# A minibinder against bacterial methylmalonyl-CoA mutase

An aspartate on a loop of bacterial methylmalonyl-CoA mutase marks the middle of this binding site. Around it lie other acidic residues, exposed backbone and a patch of small nonpolar side chains. The binder is a helical protein of 87 residues.

Target sequence: MIRVLLAKPGIDGHDVGVKIVARALRDAGMEVIYTGLRTTIPDVARAAVQEDVDVVGVSNLSAQHVRLMKELKERLDAAGARDILMIAGGSLLPEDIEELGRMGIDGCFPPGTDTADIVSFIEERVAGSRGAQRVEA

Starting binder: SAQAYFMSQLQRLRRHQGAVRDFLTRQRARGGFSTPEEDEATRRHLESAFRILARQMRIASARGDEEQLDILQTYLRSFQQKRAEFQ

This is the structural model for those sequences.
């Protein structure tokens, strides 16, 4: 079962969209952990490692994606959790998407993305990662 | 290097963590059922993880490395929770 952590860090109080995504992921058979509003990035990283999640999704409507995702990636890398799939959602500009891609963020889902596409992306990438992990071991 | 060694130990912890998570997921799906072989393998994973944690926390503490200690405490909480579920 795929386990997903969804977070809205910082002062962002807009969580209707992340709850819609959480429902779609749960309907697809995933276990979803939602950290609630205004979680800090260190707390998100700790929760991701403690719960051994397959995916961390950060949603932000205050246009701070690059900064938040950079810090999160640094903390997950430092914790030995490079295997966690990282996705971003919310008010992403094309420039943000380009920069996040260069940083190694696995998926970006701007407003209007069909939740089915998010589900498919996660399923395909986690299945590939688990297969590669098994072969390497 | 000391950092490379630490990272290698974190990778070992992640492998044990995943194995125990997979066992607990299967056990829940079977209504709590597990075989003696599965129980023994899971017990070994937990024992290995706690041994790694004890060693690495001692090293990080001696160095005053608060970042490594925070990371290790996160894994410690995870394994403590999994051990409680395994009982």
């Amino acid at each position: 079962m795929i386990r997903v952590l969804l977070a809205k860090p910082g002062i962002d109080g807009h969580d209707v969209g992340v709850k819609i995504v959480a429902r779609a992921l749960r309907d697809a058979g995933m276990e979803v952990i939602y950290t609630g509003l205004r979680t800090t990035i260190p707390d998100v990283a700790r929760a991701a490692v403690q719960e051994d999640v397959d995916v961390v999704g950060v949603s932000n409507l205050s246009a701070q994606h690059v900064r938040l995702m950079k810090e999160l990636k640094e903390r997950l890398d430092a914790a030995g959790a490079r295997d966690i799939l990282m996705i971003a959602g919310g008010s992403l500009l094309p420039e943000d998407i380009e920069e996040l891609g260069r940083m190694g963020i696995d998926g970006c889902f701007p407003p209007g993305t069909d939740t089915a596409d998010i589900v498919s992306f996660i399923e395909e990438r986690v299945a590939g990662s688990r297969g590669a992990q098994r072969v390497e071991a | 290097s000391a950092q490379a060694y630490f990272m290698s130990q974190l990778q070992r912890l992640r492998r044990h963590q995943g194995a125990v998570r997979d066992f607990l997921t299967r056990q829940r799906a079977r209504g709590g059922f597990s075989t003696p072989e599965e129980d023994e393998a899971t017990r070994r994973h937990l024992e290995s993880a706690f041994r790694i944690l004890a060693r690495q926390m001692r090293i990080a503490s001696a160095r005053g490395d608060e970042e490594q200690l925070d990371i290790l405490q996160t894994y410690l909480r995870s394994f403590q929770q999994k051990r409680a579920e395994f009982q």

All structures and outcomes here are computed predictions, untested by experiment.

The central aspartate is the target's Asp52, met by Arg14, Gln17 and Arg21 from the binder's first helix. The binder's third helix lies across the target's Arg46, Val49, Gln50, Ala78 and Ala79. Every substitution is in the binder, and each variant is built from and compared with the reference, the best design so far.

## The Gln50 patch and the acidic loops

Q: Can you tell me whether T74L improves or worsens binding?

A: Neither; it looks neutral in the prediction. On the third helix, leucine rests against the target's Arg46, Val49 and Gln50, as threonine does. Binder Asp70 loses its salt bridge to Arg46, while binder Arg77 loses both its hydrogen bond to Gln50 and its unfavorable closeness to Arg46. The starting design remains the reference.

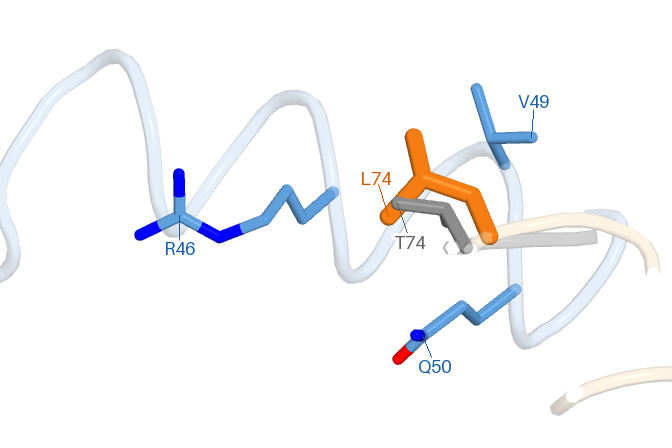
T74L beside target Arg46, Val49 and Gln50, with the old side chain gray, the new one orange and target residues blue. Only one of the repeated predictions is pictured each time, with dashes for its possible hydrogen bonds; a bond that most other predictions lack is treated as absent in the text.

Q: Does R77S+K82Q cost us anything in binding?

A: Yes, predicted binding falls sharply. In the reference, binder Arg77 hydrogen-bonds to target Gln50, which binder Lys82 only grazes. The variant cannot be placed reliably on the target. Both substitutions remove positive charge from the third helix, and their effects cannot be separated.

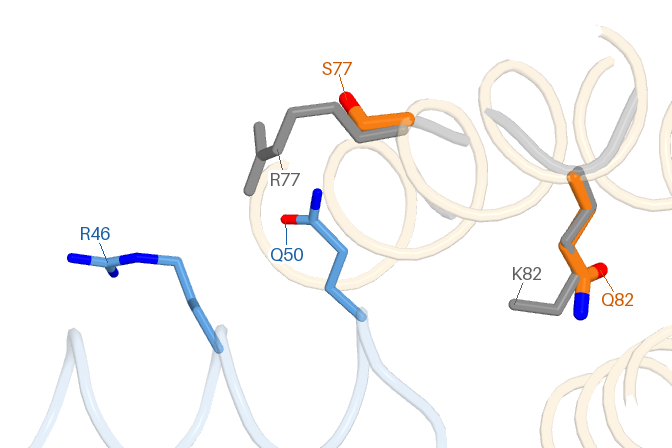
R77S+K82Q laid onto the reference pose, with target Arg46 and Gln50.

Q: What is the expected binding outcome of R14I?

A: Probably greatly diminished binding. Binder Arg14 forms salt bridges with target Asp52 and Asp83 and leans against Ala81. With isoleucine, no convincing complex emerges. A short, nonpolar side chain cannot pair with carboxylates, which likely explains the loss.

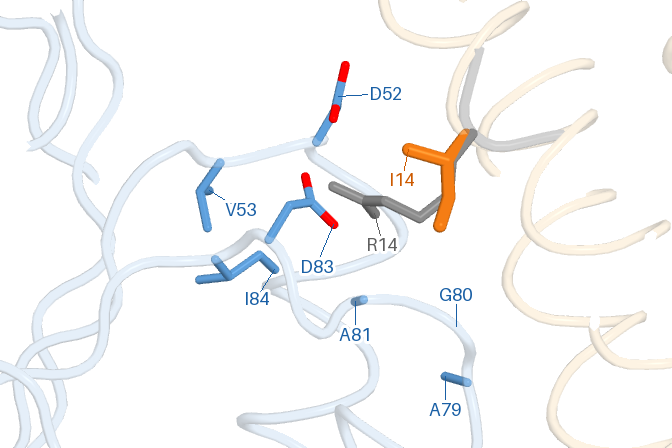
R14I laid onto the reference pose, with target residues including Asp52, Ala81 and Asp83.

## The rim and the outer surface

Q: Is Q80E a good idea or a bad idea for binding?

A: A good idea, as predicted affinity rises. Neither glutamine nor glutamate at this third-helix position keeps a contact with the target, so contacts do not explain the gain. Q80E joins the reference.

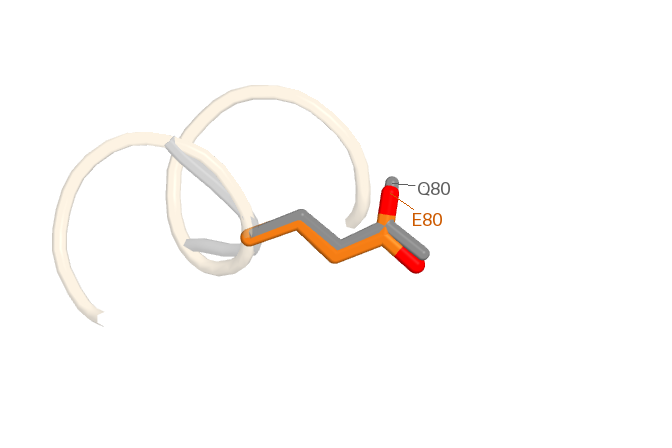
Q80E, with no target residue near enough to draw.

Q: Can you tell me whether D22G+F33R improves or worsens binding?

A: It worsens predicted binding severely. Neither Asp22 on the binder's first helix nor Phe33 in a binder loop touches the target steadily in this reference, yet the variant has no dependable binding position. Glycine may weaken the helix, or losing phenylalanine may disturb the fold.

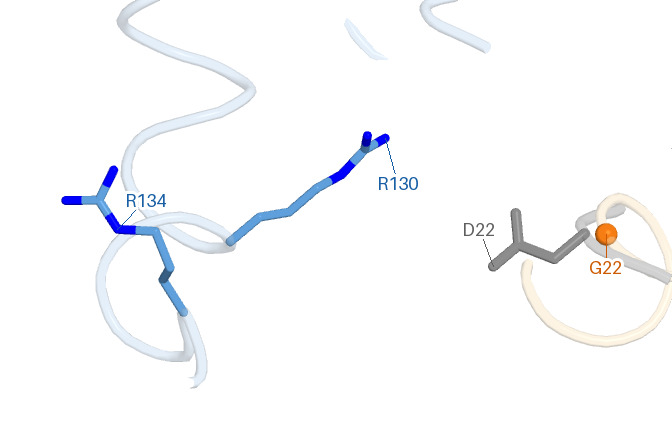
D22G with target Arg130 and Arg134.

Q: Does E66A+Q87N cost us anything in binding?

A: No, it gains predicted binding. Position 66 on the third helix and position 87 at the binder's tail have no lasting target contact before or after, leaving the cause unclear. Both substitutions are carried forward with Q80E.

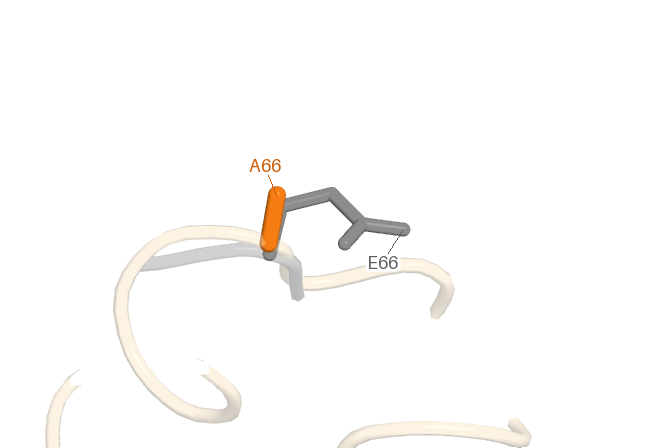
E66A, with no target residue within drawing range.

Q: What is the expected binding outcome of T25Y+R77Q?

A: Probably much weaker binding. On the first helix, Tyr25 settles against target Met1, which threonine only brushes. Binder Gln77, however, hardly reaches target Gln50, losing arginine's hydrogen bond, and the bridge from binder Asp70 to target Arg46 disappears. Neutralizing position 77 again accompanies a large loss, though again alongside another substitution.

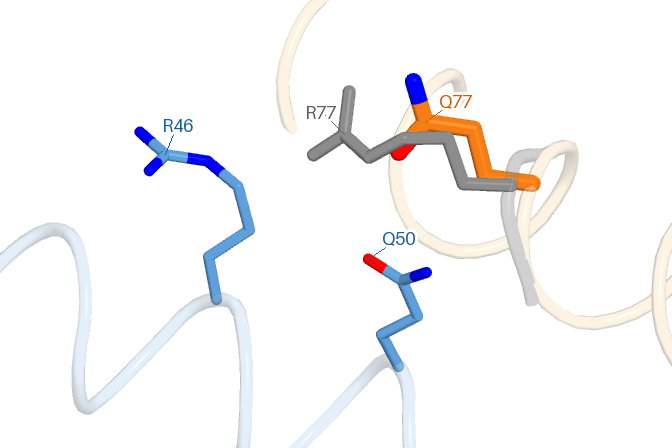
R77Q with target Arg46 and Gln50.

Q: R55E+E67V: good idea or bad idea for binding?

A: Good idea; computed affinity rises. Position 55 on the second helix makes no steady target contact either way, and binder Val67 gives up glutamate's faint touch on target Ala78. These contacts offer no clear explanation. The pair enters the reference, joining Q80E, E66A and Q87N.

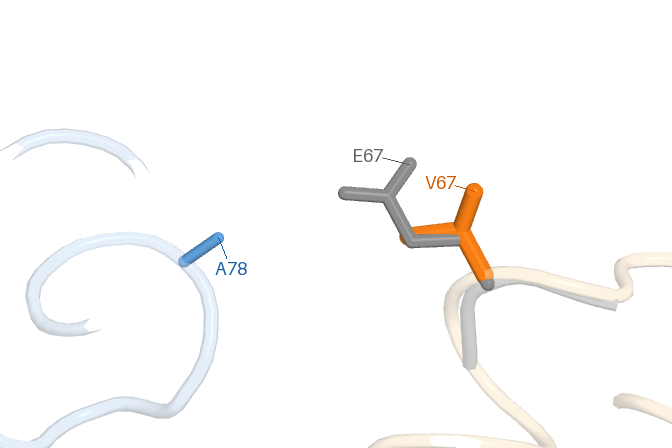
E67V with target Ala78.

## The alanine patch and the Asp52 loop

Q: Can you tell me whether M7Q+R77K improves or worsens binding?

A: Neither; modelled binding stays about level. On the first helix, Met7 skims target Asp77, Ala78 and Gly80, whereas glutamine hydrogen-bonds to the Ala78 backbone. Binder Lys77 still lies against target Gln50, without arginine's hydrogen bond or its closeness to target Arg46. A long, positive side chain may suffice here. The reference is unchanged.

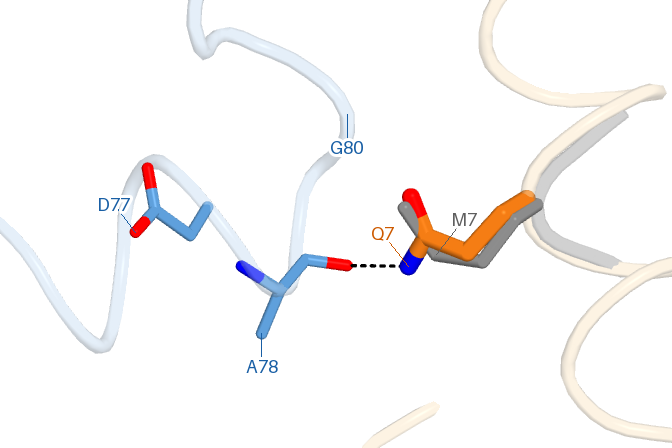
M7Q with target Asp77, Ala78 and Gly80.

Q: Does G18D+I71F cost us anything in binding?

A: Yes, much of the predicted binding is lost. Binder Gly18 lies just within reach of target Asp52, and aspartate there brings negative charge close to both Asp52 and Asp83. Binder Phe71 covers target Ala78 and Ala79 as isoleucine does, but binder Gln11 and Arg21 lose their hydrogen bonds to the backbone of target Gly80 and Met1, respectively. Repulsion and added bulk are both plausible causes.

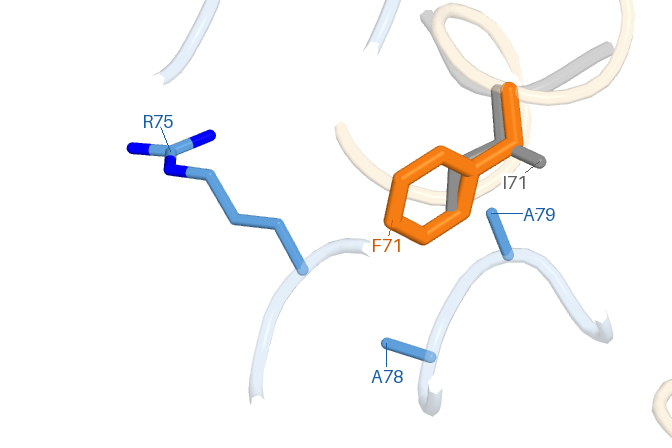
I71F with target Arg75, Ala78 and Ala79.

Q: What is the expected binding outcome of Q17Y+D70A?

A: Probably a steep drop in binding. Binder Gln17 hydrogen-bonds to the backbone of target Val49 and sits against Asp52, while binder Asp70 pairs with target Arg46. The variant finds no reliable placement. Because T74L loses the Arg46 bridge at little cost, suspicion leans toward the bulky tyrosine, without proof.

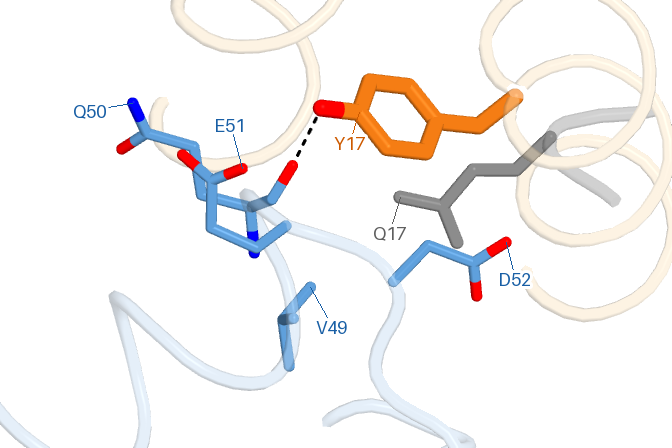
Q17Y with target Val49, Gln50, Glu51 and Asp52.

Q: Is Q17H+R21E a good idea or a bad idea for binding?

A: A bad idea; predicted binding drops heavily. Besides replacing Gln17, this removes binder Arg21, which bonds to the backbone of target Met1 and Asp52 and forms a salt bridge with Asp54. The variant's position on the target is uncertain. Glutamate would probably repel those aspartates, though histidine may share the blame.

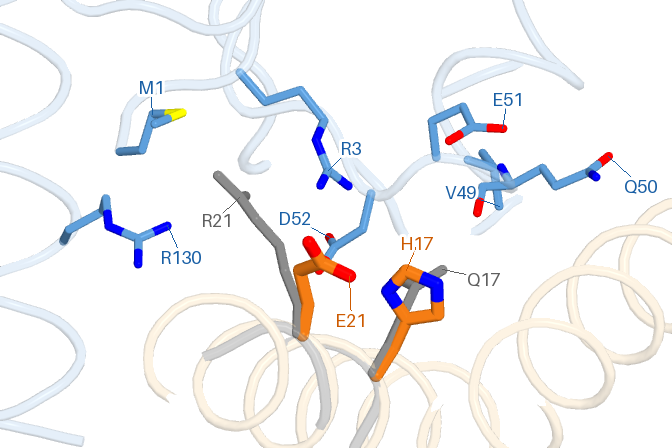
Q17H+R21E laid onto the reference pose, with target residues including Met1, Val49 and Asp52.

Q: Can you tell me whether Q17K+I71K improves or worsens binding?

A: It greatly worsens computed binding. No trustworthy complex is found. Lysine at 17 may fail to reproduce glutamine's bond to the target's Val49 backbone, and lysine at 71 would bring a charge against the nonpolar Ala78 and Ala79. Either could be responsible.

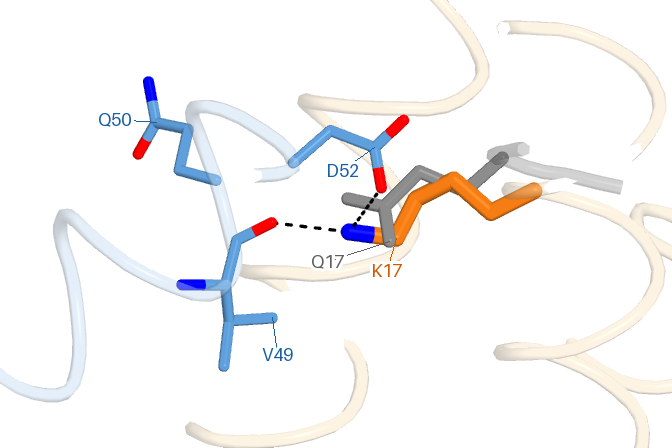
Q17K with target Val49, Gln50 and Asp52.

## Around the Gly80 turn and Arg130

Q: Does M7Q+A66E cost us anything in binding?

A: No cost; predicted binding holds. Binder Gln7 again trades methionine's glancing contacts for a hydrogen bond to the target's Ala78 backbone. Glutamate returns to position 66 without engaging the target, hinting that alanine is not essential there. The reference keeps Met7 and Ala66.

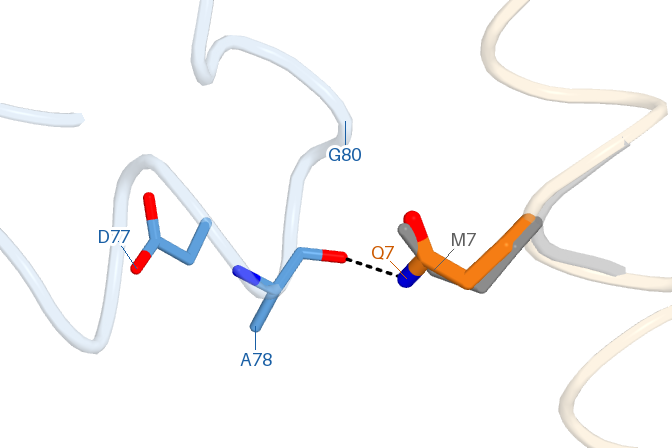
M7Q beside target Asp77, Ala78 and Gly80.

Q: What is the expected binding outcome of F6Y+M7R?

A: Probably diminished binding. Binder Tyr6 loses phenylalanine's light touch on target Ala78, and binder Arg7 presses against target Arg82, a like charge. Binder Leu10 and Gln11 both lose their hold on target Gly80. Repulsion may be nudging this end of the first helix away, although M7R is not tested alone.

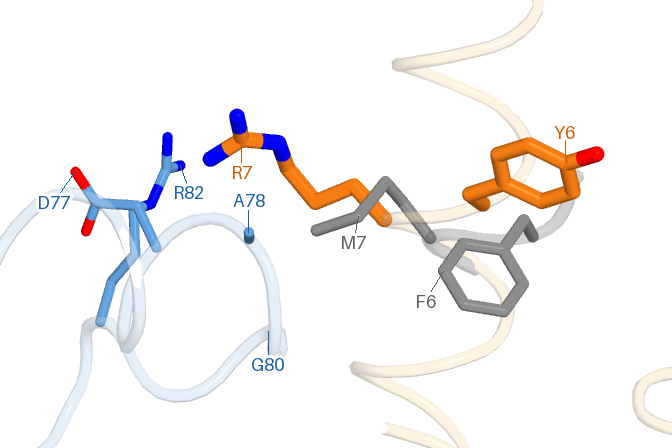
F6Y+M7R with target Asp77, Ala78, Gly80 and Arg82.

Q: M7Q+D22E: good idea or bad idea for binding?

A: Neither, really; modelled binding holds steady. Binder Gln7 bonds to the target's Ala78 backbone as before. In the current reference, binder Asp22 forms a salt bridge with target Arg130, which glutamate does not keep. The bridge may be dispensable, or the new bond may offset its loss. Neither substitution is retained.

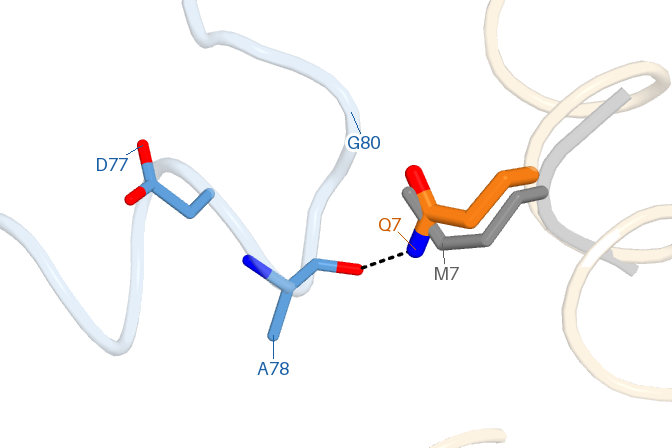
M7Q near target Asp77, Ala78 and Gly80.

Q: Can you tell me whether I71F alone improves or worsens binding?

A: It worsens predicted binding by a wide margin. Like isoleucine, the ring contacts target Ala78 and Ala79, but binder Met7 now rests on Ala78 and binder Gln11 loses its bond to target Gly80. The larger side chain probably changes how the helices sit. I71F could therefore account for the G18D+I71F result, leaving the effect of G18D unknown.

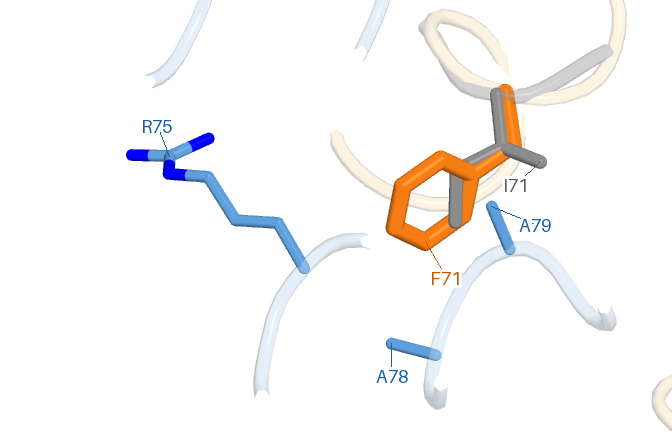
I71F beside target Arg75, Ala78 and Ala79.

Q: Does Q11I+R21K cost us anything in binding?

A: No cost; binding is predicted to hold. Binder Ile11 gives up the bond to target Gly80, suggesting that this bond alone does not explain the I71F result. Binder Lys21 loses arginine's bond to target Met1 but keeps the Asp52 backbone bond and the Asp54 salt bridge, and adds a bridge to Asp52. Positive charge seems to be what matters at 21, despite nearby target arginines. The reference stays.

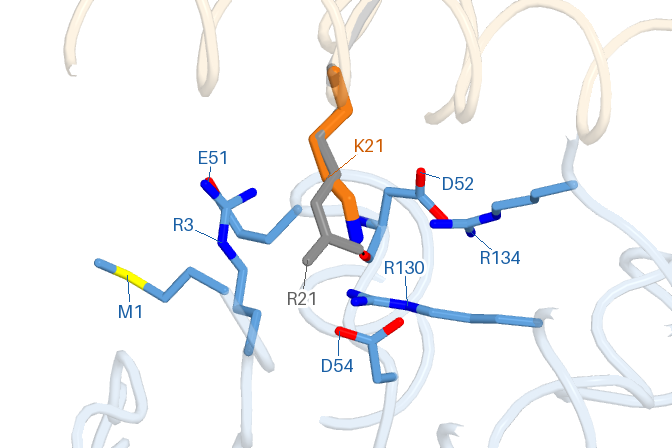
R21K with target residues including Met1, Asp52, Asp54 and Arg130.

## The whole interface

The best design carries R55E+E66A+E67V+Q80E+Q87N. It is predicted to bind far better than the start, with a confidently modelled interface.

Final binder: SAQAYFMSQLQRLRRHQGAVRDFLTRQRARGGFSTPEEDEATRRHLESAFRILAEQMRIASARGDAVQLDILQTYLRSFEQKRAEFN

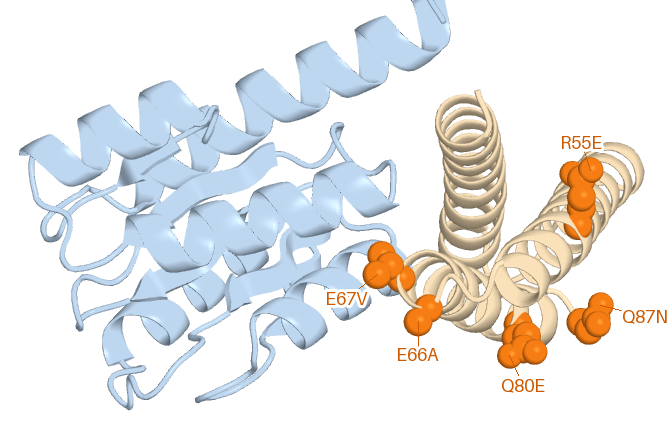
The final complex, with the target pale blue, the binder pale orange and side chains that differ from the start as orange spheres.

None of the retained substitutions touches the target steadily, so the predictions favor preserving the contact face while varying positions outside it.

On the binder's first helix, they favor arginine at 14 for target Asp52 and Asp83, and arginine or lysine at 21 for Asp52 and Asp54. Glutamine at 17 appears suited to the target's Val49 backbone, though its replacements all come in pairs. On the third helix, they favor compact, nonpolar isoleucine at 71 over target Ala78 and Ala79, accept threonine or leucine at 74, and suggest arginine or lysine at 77 beside target Gln50. Binder Leu10, Tyr75 and Ser78 also line the interface but are never varied.

The clearest things to avoid are isoleucine in place of Arg14 and an aromatic ring like phenylalanine's at 71. Less directly, the paired predictions argue against acid at 21, glycine at 22, arginine at 7 or 33, lysine at 71 and a neutral residue at 77.